User: The target is a WGR domain-containing protein from Okeania.

Target sequence: MEEKNEVMSIKKASLRYQDEKSDKVYEVEIVYHGWNKYQVNFSYGRTGRKLKSDTKTKTPVSLNEAETIFDELVNYKQKRGYNISDFQHIYYEYLLEISLPERQKIIN

Starting nanobody, numbered sequentially along the chain: QLQLVESGGGLVQAGGSLRLSCTASGSADFMGWFRQGPGKEREFVAVINLNRMITYYVDSVKGRFTISRDNAKNTLYLQMNSLKSEDTAVYYCAAQRIRYIGQQYWGKGTRVTVSS

Predicted structure:
Amino acid sequence: MEEKNEVMSIKKASLRYQDEKSDKVYEVEIVYHGWNKYQVNFSYGRTGRKLKSDTKTKTPVSLNEAETIFDELVNYKQKRGYNISDFQHIYYEYLLEISLPERQKIIN
Amino acid sequence: QLQLVESGGGLVQAGGSLRLSCTASGSADFMGWFRQGPGKEREFVAVINLNRMITYYVDSVKGRFTISRDNAKNTLYLQMNSLKSEDTAVYYCAAQRIRYIGQQYWGKGTRVTVSS
Repeated sequence: MEEKNEVMSIKKASLRYQDEKSDKVYEVEIVYHGWNKYQVNFSYGRTGRKLKSDTKTKTPVSLNEAETIFDELVNYKQKRGYNISDFQHIYYEYLLEISLPERQKIIN
Repeated sequence: QLQLVESGGGLVQAGGSLRLSCTASGSADFMGWFRQGPGKEREFVAVINLNRMITYYVDSVKGRFTISRDNAKNTLYLQMNSLKSEDTAVYYCAAQRIRYIGQQYWGKGTRVTVSS
């Protein structure tokens, strides 16, 4: 269960905001759904509590669009005082193979 | 090696329903349905992420088609309701595995003909 979820998530960042009154987290991930379809999801809440989750991509997007949305979310939170506490980026070279022109022809 | 076998195609009148099945010989992370109409290129119809149980559809079939999975039988379904003549096509089951996404698995297809 846990291993399958991590394999589907190609990029994930965890961010934490902590001051005298607040301790909260923000998590963002890119999930692959097959055939060049990607989703950008986020979760948030108080550290150690159950997080609320939602998606920025109700309709799937390309890898490039997903990475743009991911970066915008991370940058926005960093400007609001969040710091990256964990970052995972799996099998980037592996995913580059699916974007080669010949592989896109097969998909199409 | 993963084998996919479709069934359930046939002749149906417009407005009718048909359910396609695809039995897989092993596991996959993503499965889907694609179709190729007369004189057209193969197009995406529906996909399911089997780890997250998340589905996506091409706009032209939303509300009419439902993709689903019976894990016990290792079988993927496409329930097609309110069929239209433009749904006439050979329907292909497809699969990908995350560890080898450059390798795609395809069935031989099942023909659906929707008459007016």

Advisor: Every structure and change in binding described here is a prediction, with no measurement behind it.

User: What does Y100N/Q104T do to the nanobody?

Advisor: Predicted binding is stronger, and this variant becomes the working design. T104 keeps the glutamine's hydrogen bond to target W35 and also packs against it. N100 gives up a faint contact with target Y94, and binder Y56 loses its hydrogen bond to target Q39. The closer fit at W35 may explain the gain, but the two mutations are not separated.

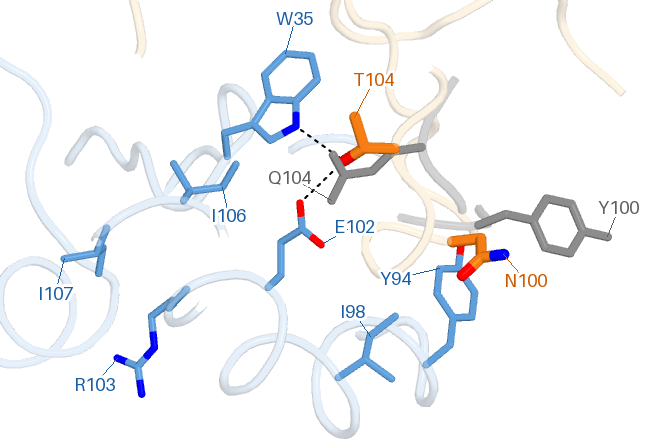
Y100N/Q104T near target W35 and Y94, with old side chains in gray, new ones in orange and target residues in blue. Throughout, dashed lines are the polar contacts of just the one model drawn; a bond that most other predictions lack is treated as absent in the text.

User: How does I54S/I98V compare with that?

Advisor: It is predicted to bind worse and is set aside. Binder I98 lies against target V7, M8, Y32 and Y92, whereas the shorter valine reaches only Y92. S54 stays on target H33 and adds a hydrogen bond to it, while binder N49 loses its own. Reduced hydrophobic contact is a plausible cause, though either mutation could contribute.

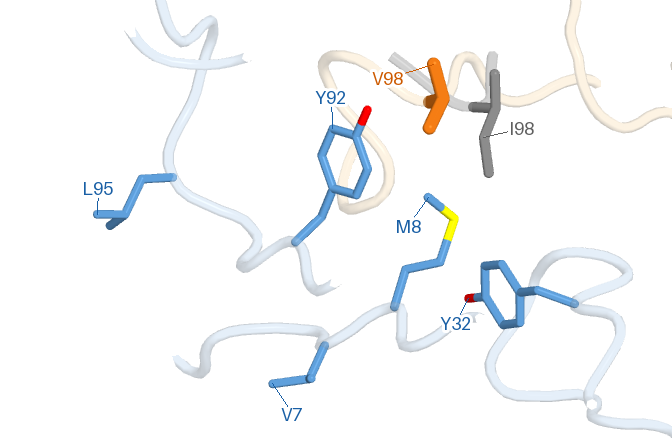
I98V with target V7, M8, Y32 and Y92.

User: What about R52Y?

Advisor: The modelled interaction gets weaker, so R52 stays. The arginine forms a salt bridge with target E29 and a hydrogen bond to the backbone of target N5. Tyrosine rests on target M8 and V31 but makes neither polar link, which suggests that packing alone is a poor substitute here.

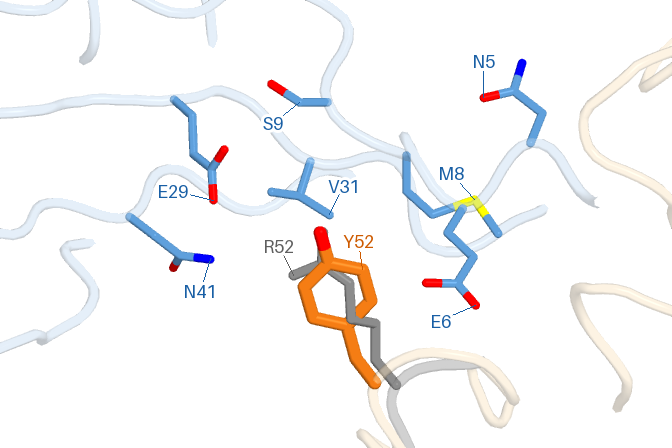
R52Y with target N5, M8, E29 and V31.

User: And A94L/T104V?

Advisor: The calculation strongly disfavors it. In the working design, A94 and T104 both sit against target W35, and the threonine hydrogen-bonds to it. The variant has no reliable modelled placement, so its contacts are unknown. Leucine may crowd the tryptophan, and valine lacks the hydroxyl, but neither can be singled out.

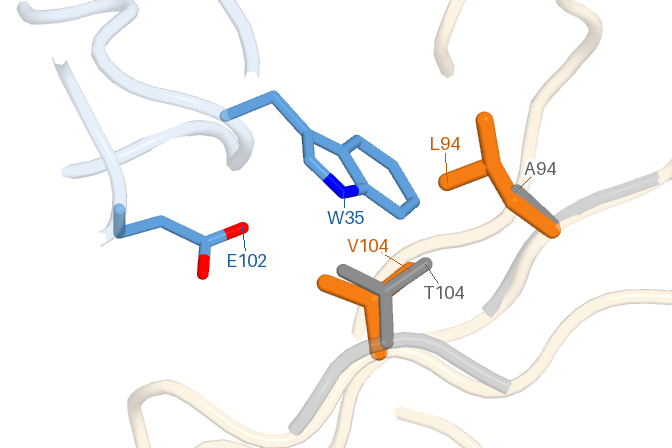
A94L/T104V laid onto the working design's pose, beside target W35 and E102.

User: What happens with I98W/R99S?

Advisor: Predicted binding is about the same, and the working design stands. W98 keeps the isoleucine's contacts with target M8, Y32 and Y92, trading V7 for I10. S99 loses only the arginine's glancing contact with target Y92. This patch seems able to take a larger hydrophobic side chain, at least in this pairing.

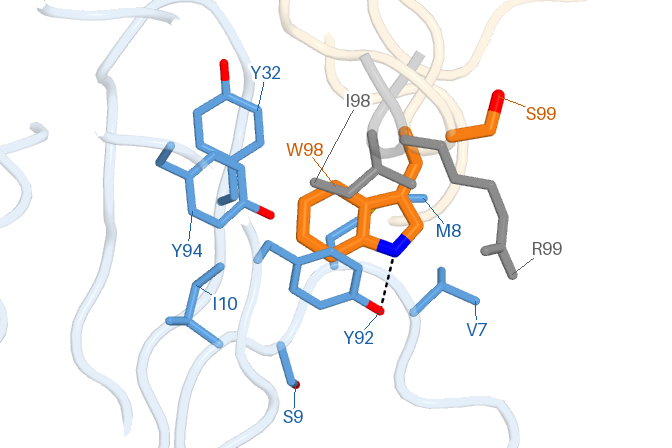
I98W/R99S with target V7, M8, I10, Y32 and Y92.

User: What is the effect of I101L?

Advisor: The predicted effect is negative, so isoleucine is retained. It touches Y32 and I98 of the target, and leucine touches those plus Y94 and L95. The contacts do not explain the loss, since reaching more residues brings no benefit here.

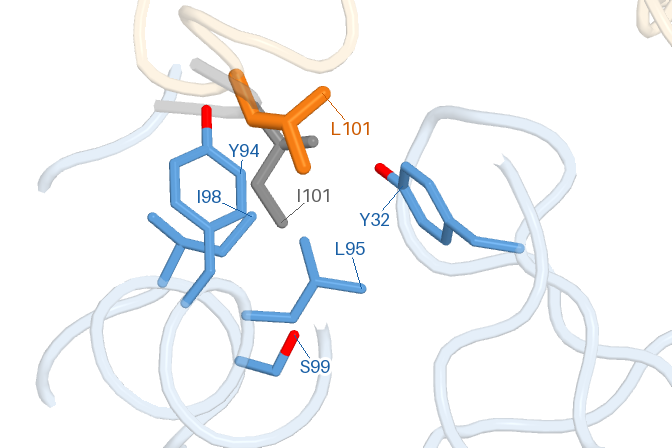
I101L with target Y32, Y94, L95 and I98.

User: How does F30D fare?

Advisor: It is predicted to bind far worse. Binder F30 nestles against target M8 and the stretch from Y32 to W35. With aspartate, no dependable complex emerges. Replacing a broad ring with a small charged group probably removes that packing and puts a carboxylate where it is poorly solvated.

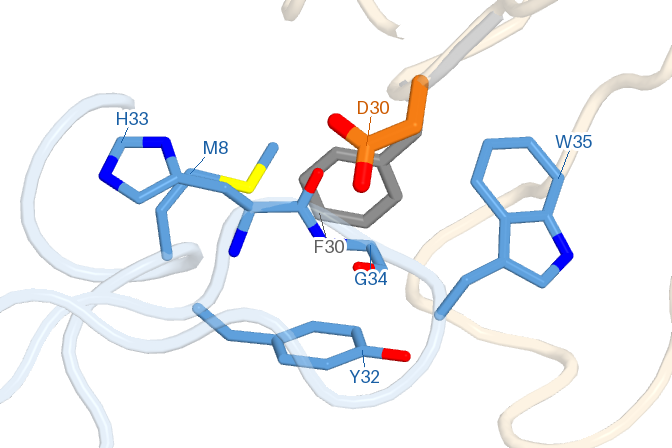
F30D laid onto the working design's pose, with target M8 and Y32 through W35.

User: And R99Y?

Advisor: The modelled interaction gets stronger, and Y99 joins the working design. Where arginine only grazes target Y92, tyrosine hydrogen-bonds to target E3 and lies against K4, V7 and Y94. Target K4 also gains a salt bridge with binder D29 and contact with binder I98. A ring tipped with a hydroxyl seems to suit the mixed polar and nonpolar surface of the target's N-terminal helix.

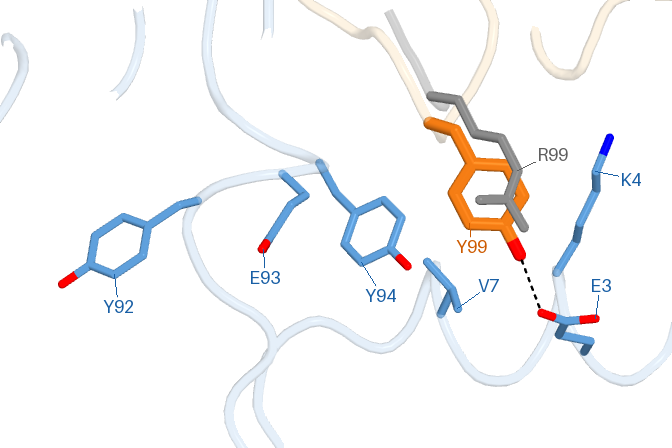
R99Y with target E3, K4, V7, Y92 and Y94.

User: What does Y56H do on that background?

Advisor: Predicted binding is weaker, so Y56 remains. In this model the tyrosine contacts target H33, T59 and P60 and hydrogen-bonds to Q39. Histidine keeps T59 and P60 and picks up K37, but loses H33 and Q39, perhaps because of its shorter reach. Binder I101 also loses touch with target L95.

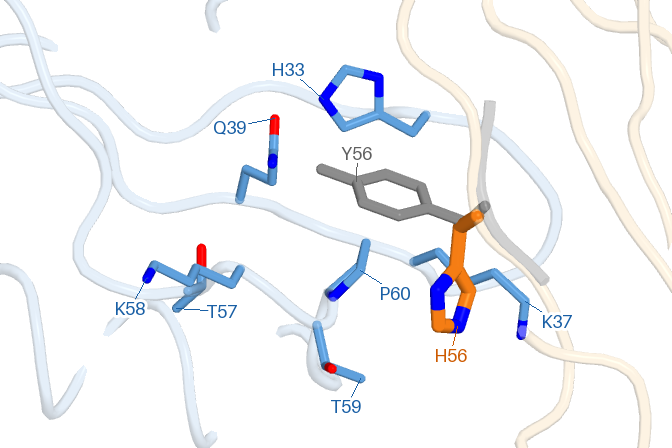
Y56H with target H33, K37, Q39, T59 and P60.

User: How about R52F/Y99S?

Advisor: The predicted effect is strongly negative. F52 lies against target N5, M8 and V31, without the arginine's hydrogen bonds to N5 or salt bridge to E29. S99 holds no lasting contact, giving up target E3, K4, V7 and Y94. Both mutations remove links to the same helix, so their costs may add up.

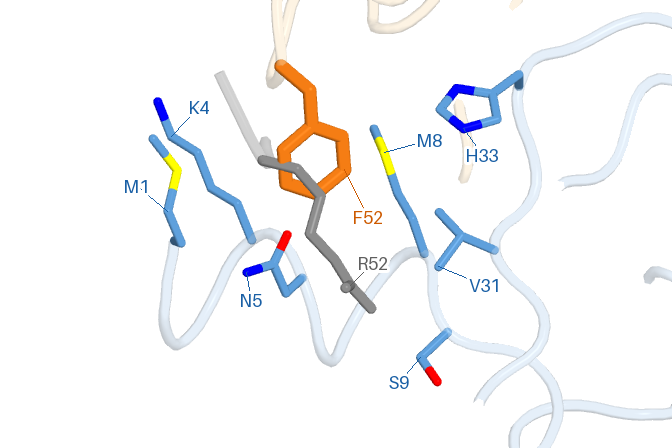
R52F with target N5, M8 and V31.

User: What comes of G32F/N49I?

Advisor: Predicted binding is much weaker, and the variant cannot be placed with confidence. Binder G32 just brushes target W35, while binder N49 hydrogen-bonds to target H33 and the backbone of Y32. Phenylalanine may not fit in the glycine's space, and an isoleucine side chain cannot make those bonds. Either or both could be responsible.

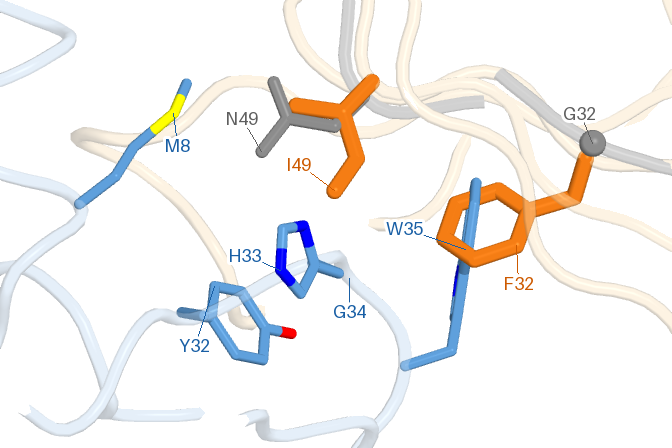
G32F/N49I laid onto the working design's pose, with target Y32, H33 and W35.

User: And F30W?

Advisor: It is heavily disfavored by the calculation, with no trustworthy bound arrangement. Tryptophan is aromatic like phenylalanine, but may be too bulky for the site formed by target M8 and Y32 through W35. Taken with F30D, this suggests that the position depends on shape as well as hydrophobicity.

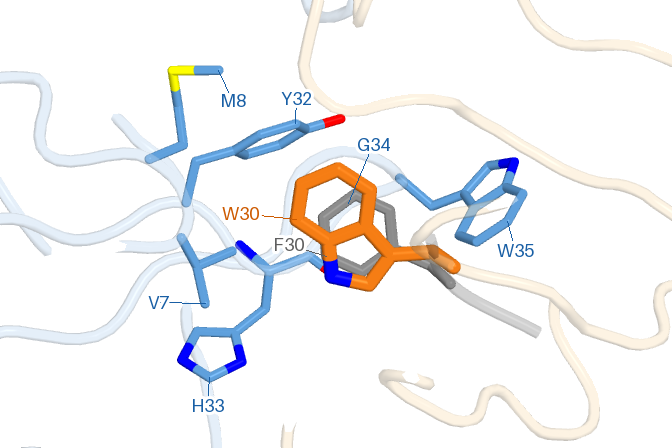
F30W with target M8, Y32, H33, G34 and W35.

User: What does R52Y/T104D give?

Advisor: This variant is predicted to bind worse. Y52 contacts target N5, M8, V31 and H33 but lacks the arginine's salt bridge and hydrogen bonds. D104 keeps the hydrogen bond to target W35 and loses the threonine's packing. R52Y is already disfavored alone, so the share due to T104D is unclear.

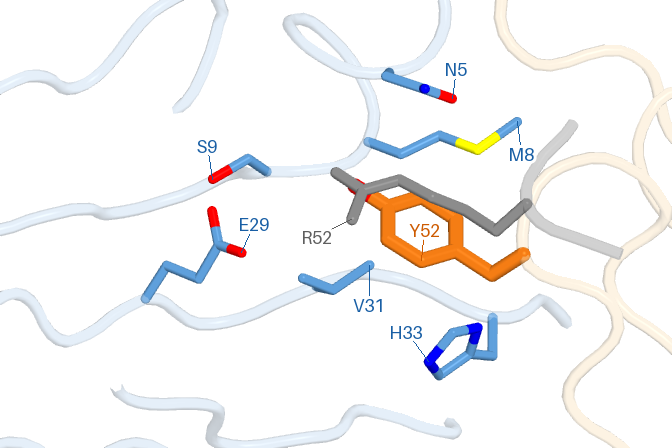
R52Y with target N5, M8, E29, V31 and H33.

User: How does I101L behave with Y99 in place?

Advisor: The modelled interaction again gets weaker. Isoleucine contacts target Y32 and L95, and leucine adds target Y94 and I98. Meanwhile the binder's own I98 loses contact with target K4 and Y32. Leucine may disturb nearby packing, though the earlier I101L variant shows no such loss, so the cause remains uncertain.

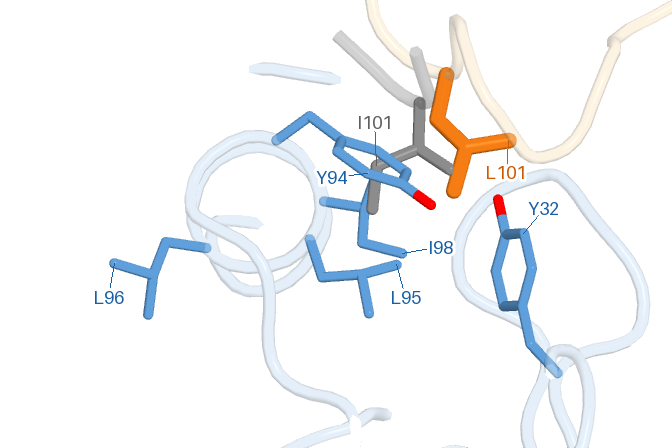
I101L with target Y32, Y94, L95, L96 and I98.

User: What about A95V?

Advisor: Predicted binding is essentially unchanged, and A95 is kept. Alanine and valine both only skim target W35, so the extra methyl groups appear to add nothing to the interface.

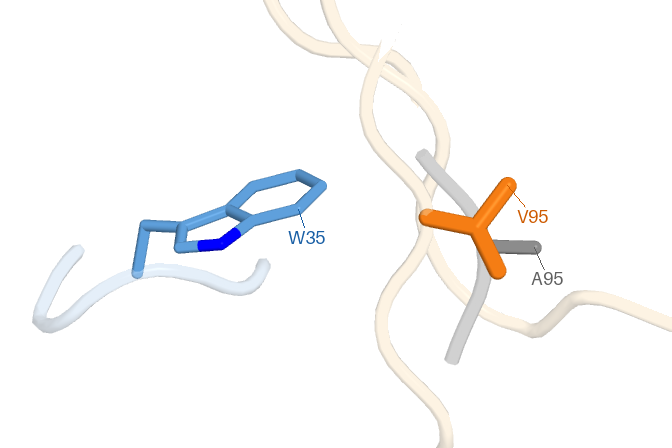
A95V beside target W35.

User: And Y99S by itself?

Advisor: The calculation disfavors it. S99 makes a backbone hydrogen bond to target Y94, but loses the tyrosine's bond to E3 and its packing against K4, V7 and Y94. Binder D29 and I98 also let go of target K4. The drop is smaller than for R52F/Y99S, which implies that R52F carries a cost of its own in that pair.

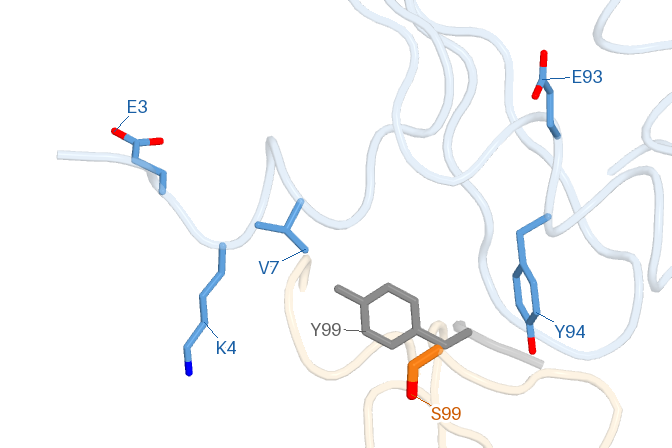
Y99S with target E3, K4, V7 and Y94.

User: What does I54W do?

Advisor: The predicted effect is positive, and W54 enters the working design. Isoleucine touches only target H33, whereas tryptophan spreads across H33, Q39 and P60 and hydrogen-bonds to Q39. Binder I101 also gains contact with target L96. The indole probably suits this surface because it offers both a wide face and a hydrogen-bond donor.

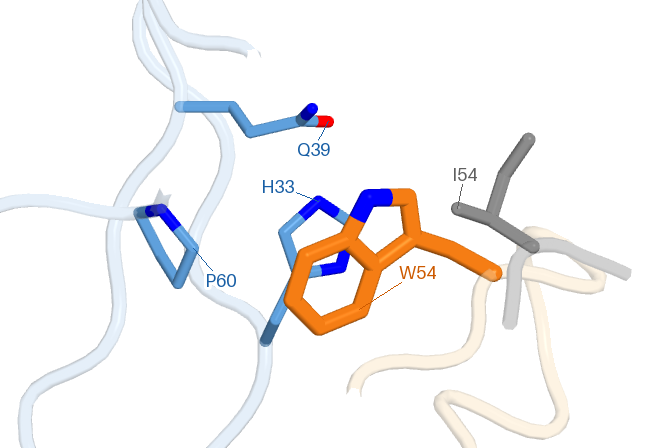
I54W with target H33, Q39 and P60.

User: How does I98E in the binder compare?

Advisor: The modelled interaction gets much weaker. Isoleucine lies against target K4, V7, M8 and Y32, and glutamate keeps only V7 and M8. The nanobody shifts on the target, with binder D29 and N51 leaving M8 and binder Y99 leaving V7. A charge seems poorly tolerated on this largely nonpolar patch, even with a lysine nearby.

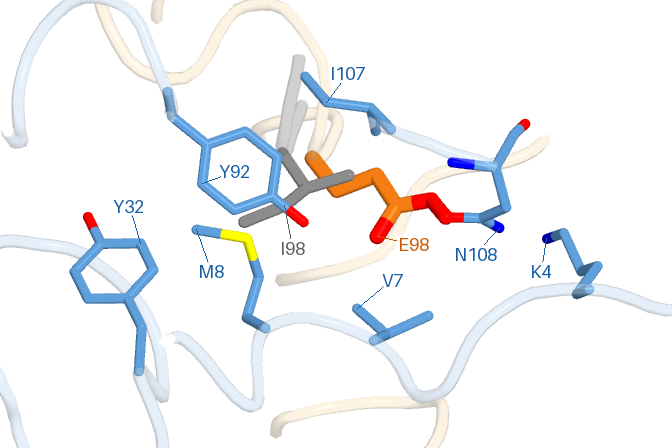
I98E with target K4, V7, M8 and Y32.

User: And Y56R?

Advisor: It is predicted to bind far worse and is not carried forward. In the working design, Y56 rests against target K37, T59 and P60. The variant yields no credible placement, so the reason is conjecture: arginine removes the flat ring and may bring a positive charge too near K37.

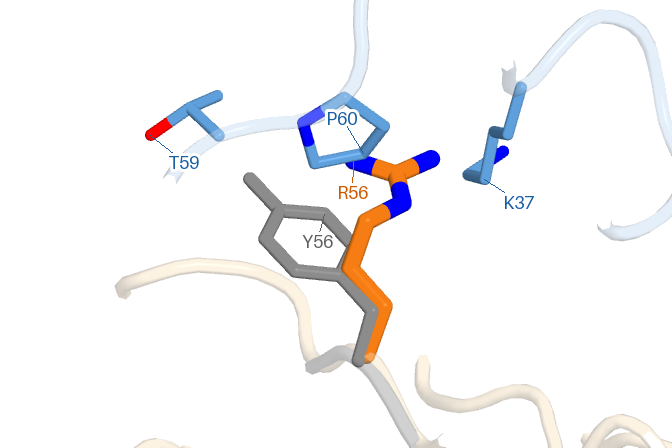
Y56R laid onto the working design's pose, with target K37, T59 and P60.

User: Which design is best overall?

Advisor: The one carrying I54W/R99Y/Y100N/Q104T. It is predicted to bind far better than the start, and its interface is modelled with confidence.

Its sequence is: QLQLVESGGGLVQAGGSLRLSCTASGSADFMGWFRQGPGKEREFVAVINLNRMWTYYVDSVKGRFTISRDNAKNTLYLQMNSLKSEDTAVYYCAAQRIYNIGQTYWGKGTRVTVSS

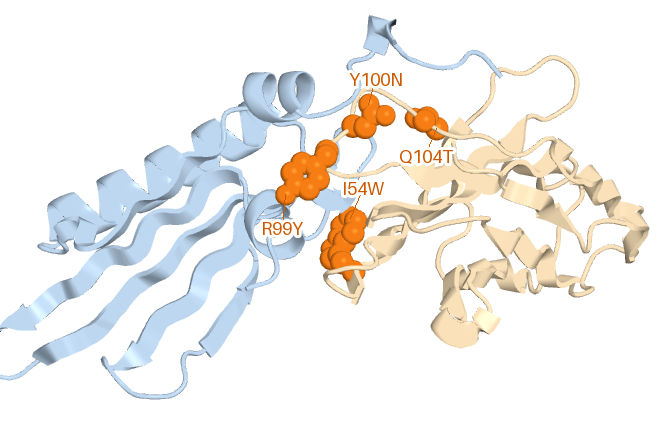
The whole final complex, with the target in pale blue, the binder in pale orange and the side chains of I54W/R99Y/Y100N/Q104T as orange spheres.

User: What does this target want from a binder?

Advisor: The predictions favor a close fit around target Y32 through W35. The binder supplies it with phenylalanine at 30, a hydrogen-bonding asparagine at 49, and F34, V47, A94, Q96 and T104 gathered around W35. Small residues at binder 32 and 94 and threonine at 104 look preferable, although that evidence, like that for N49, comes from paired mutations.

Toward the target's N-terminal helix, the calculation favors arginine at binder 52 to link target N5 and E29, a sizeable hydrophobic residue at 98, and tyrosine at 99. Near target Q39 and P60, it favors tryptophan at binder 54 and tyrosine at 56. At binder 101, it prefers isoleucine to leucine.

The predictions argue against acidic residues at binder 30 or 98, tryptophan at 30, histidine or arginine at 56, serine in place of Y99, and trading the polar links of R52 for an aromatic ring. Added bulk is favored at 54 and 99, where the new side chain gains both packing and a hydrogen bond.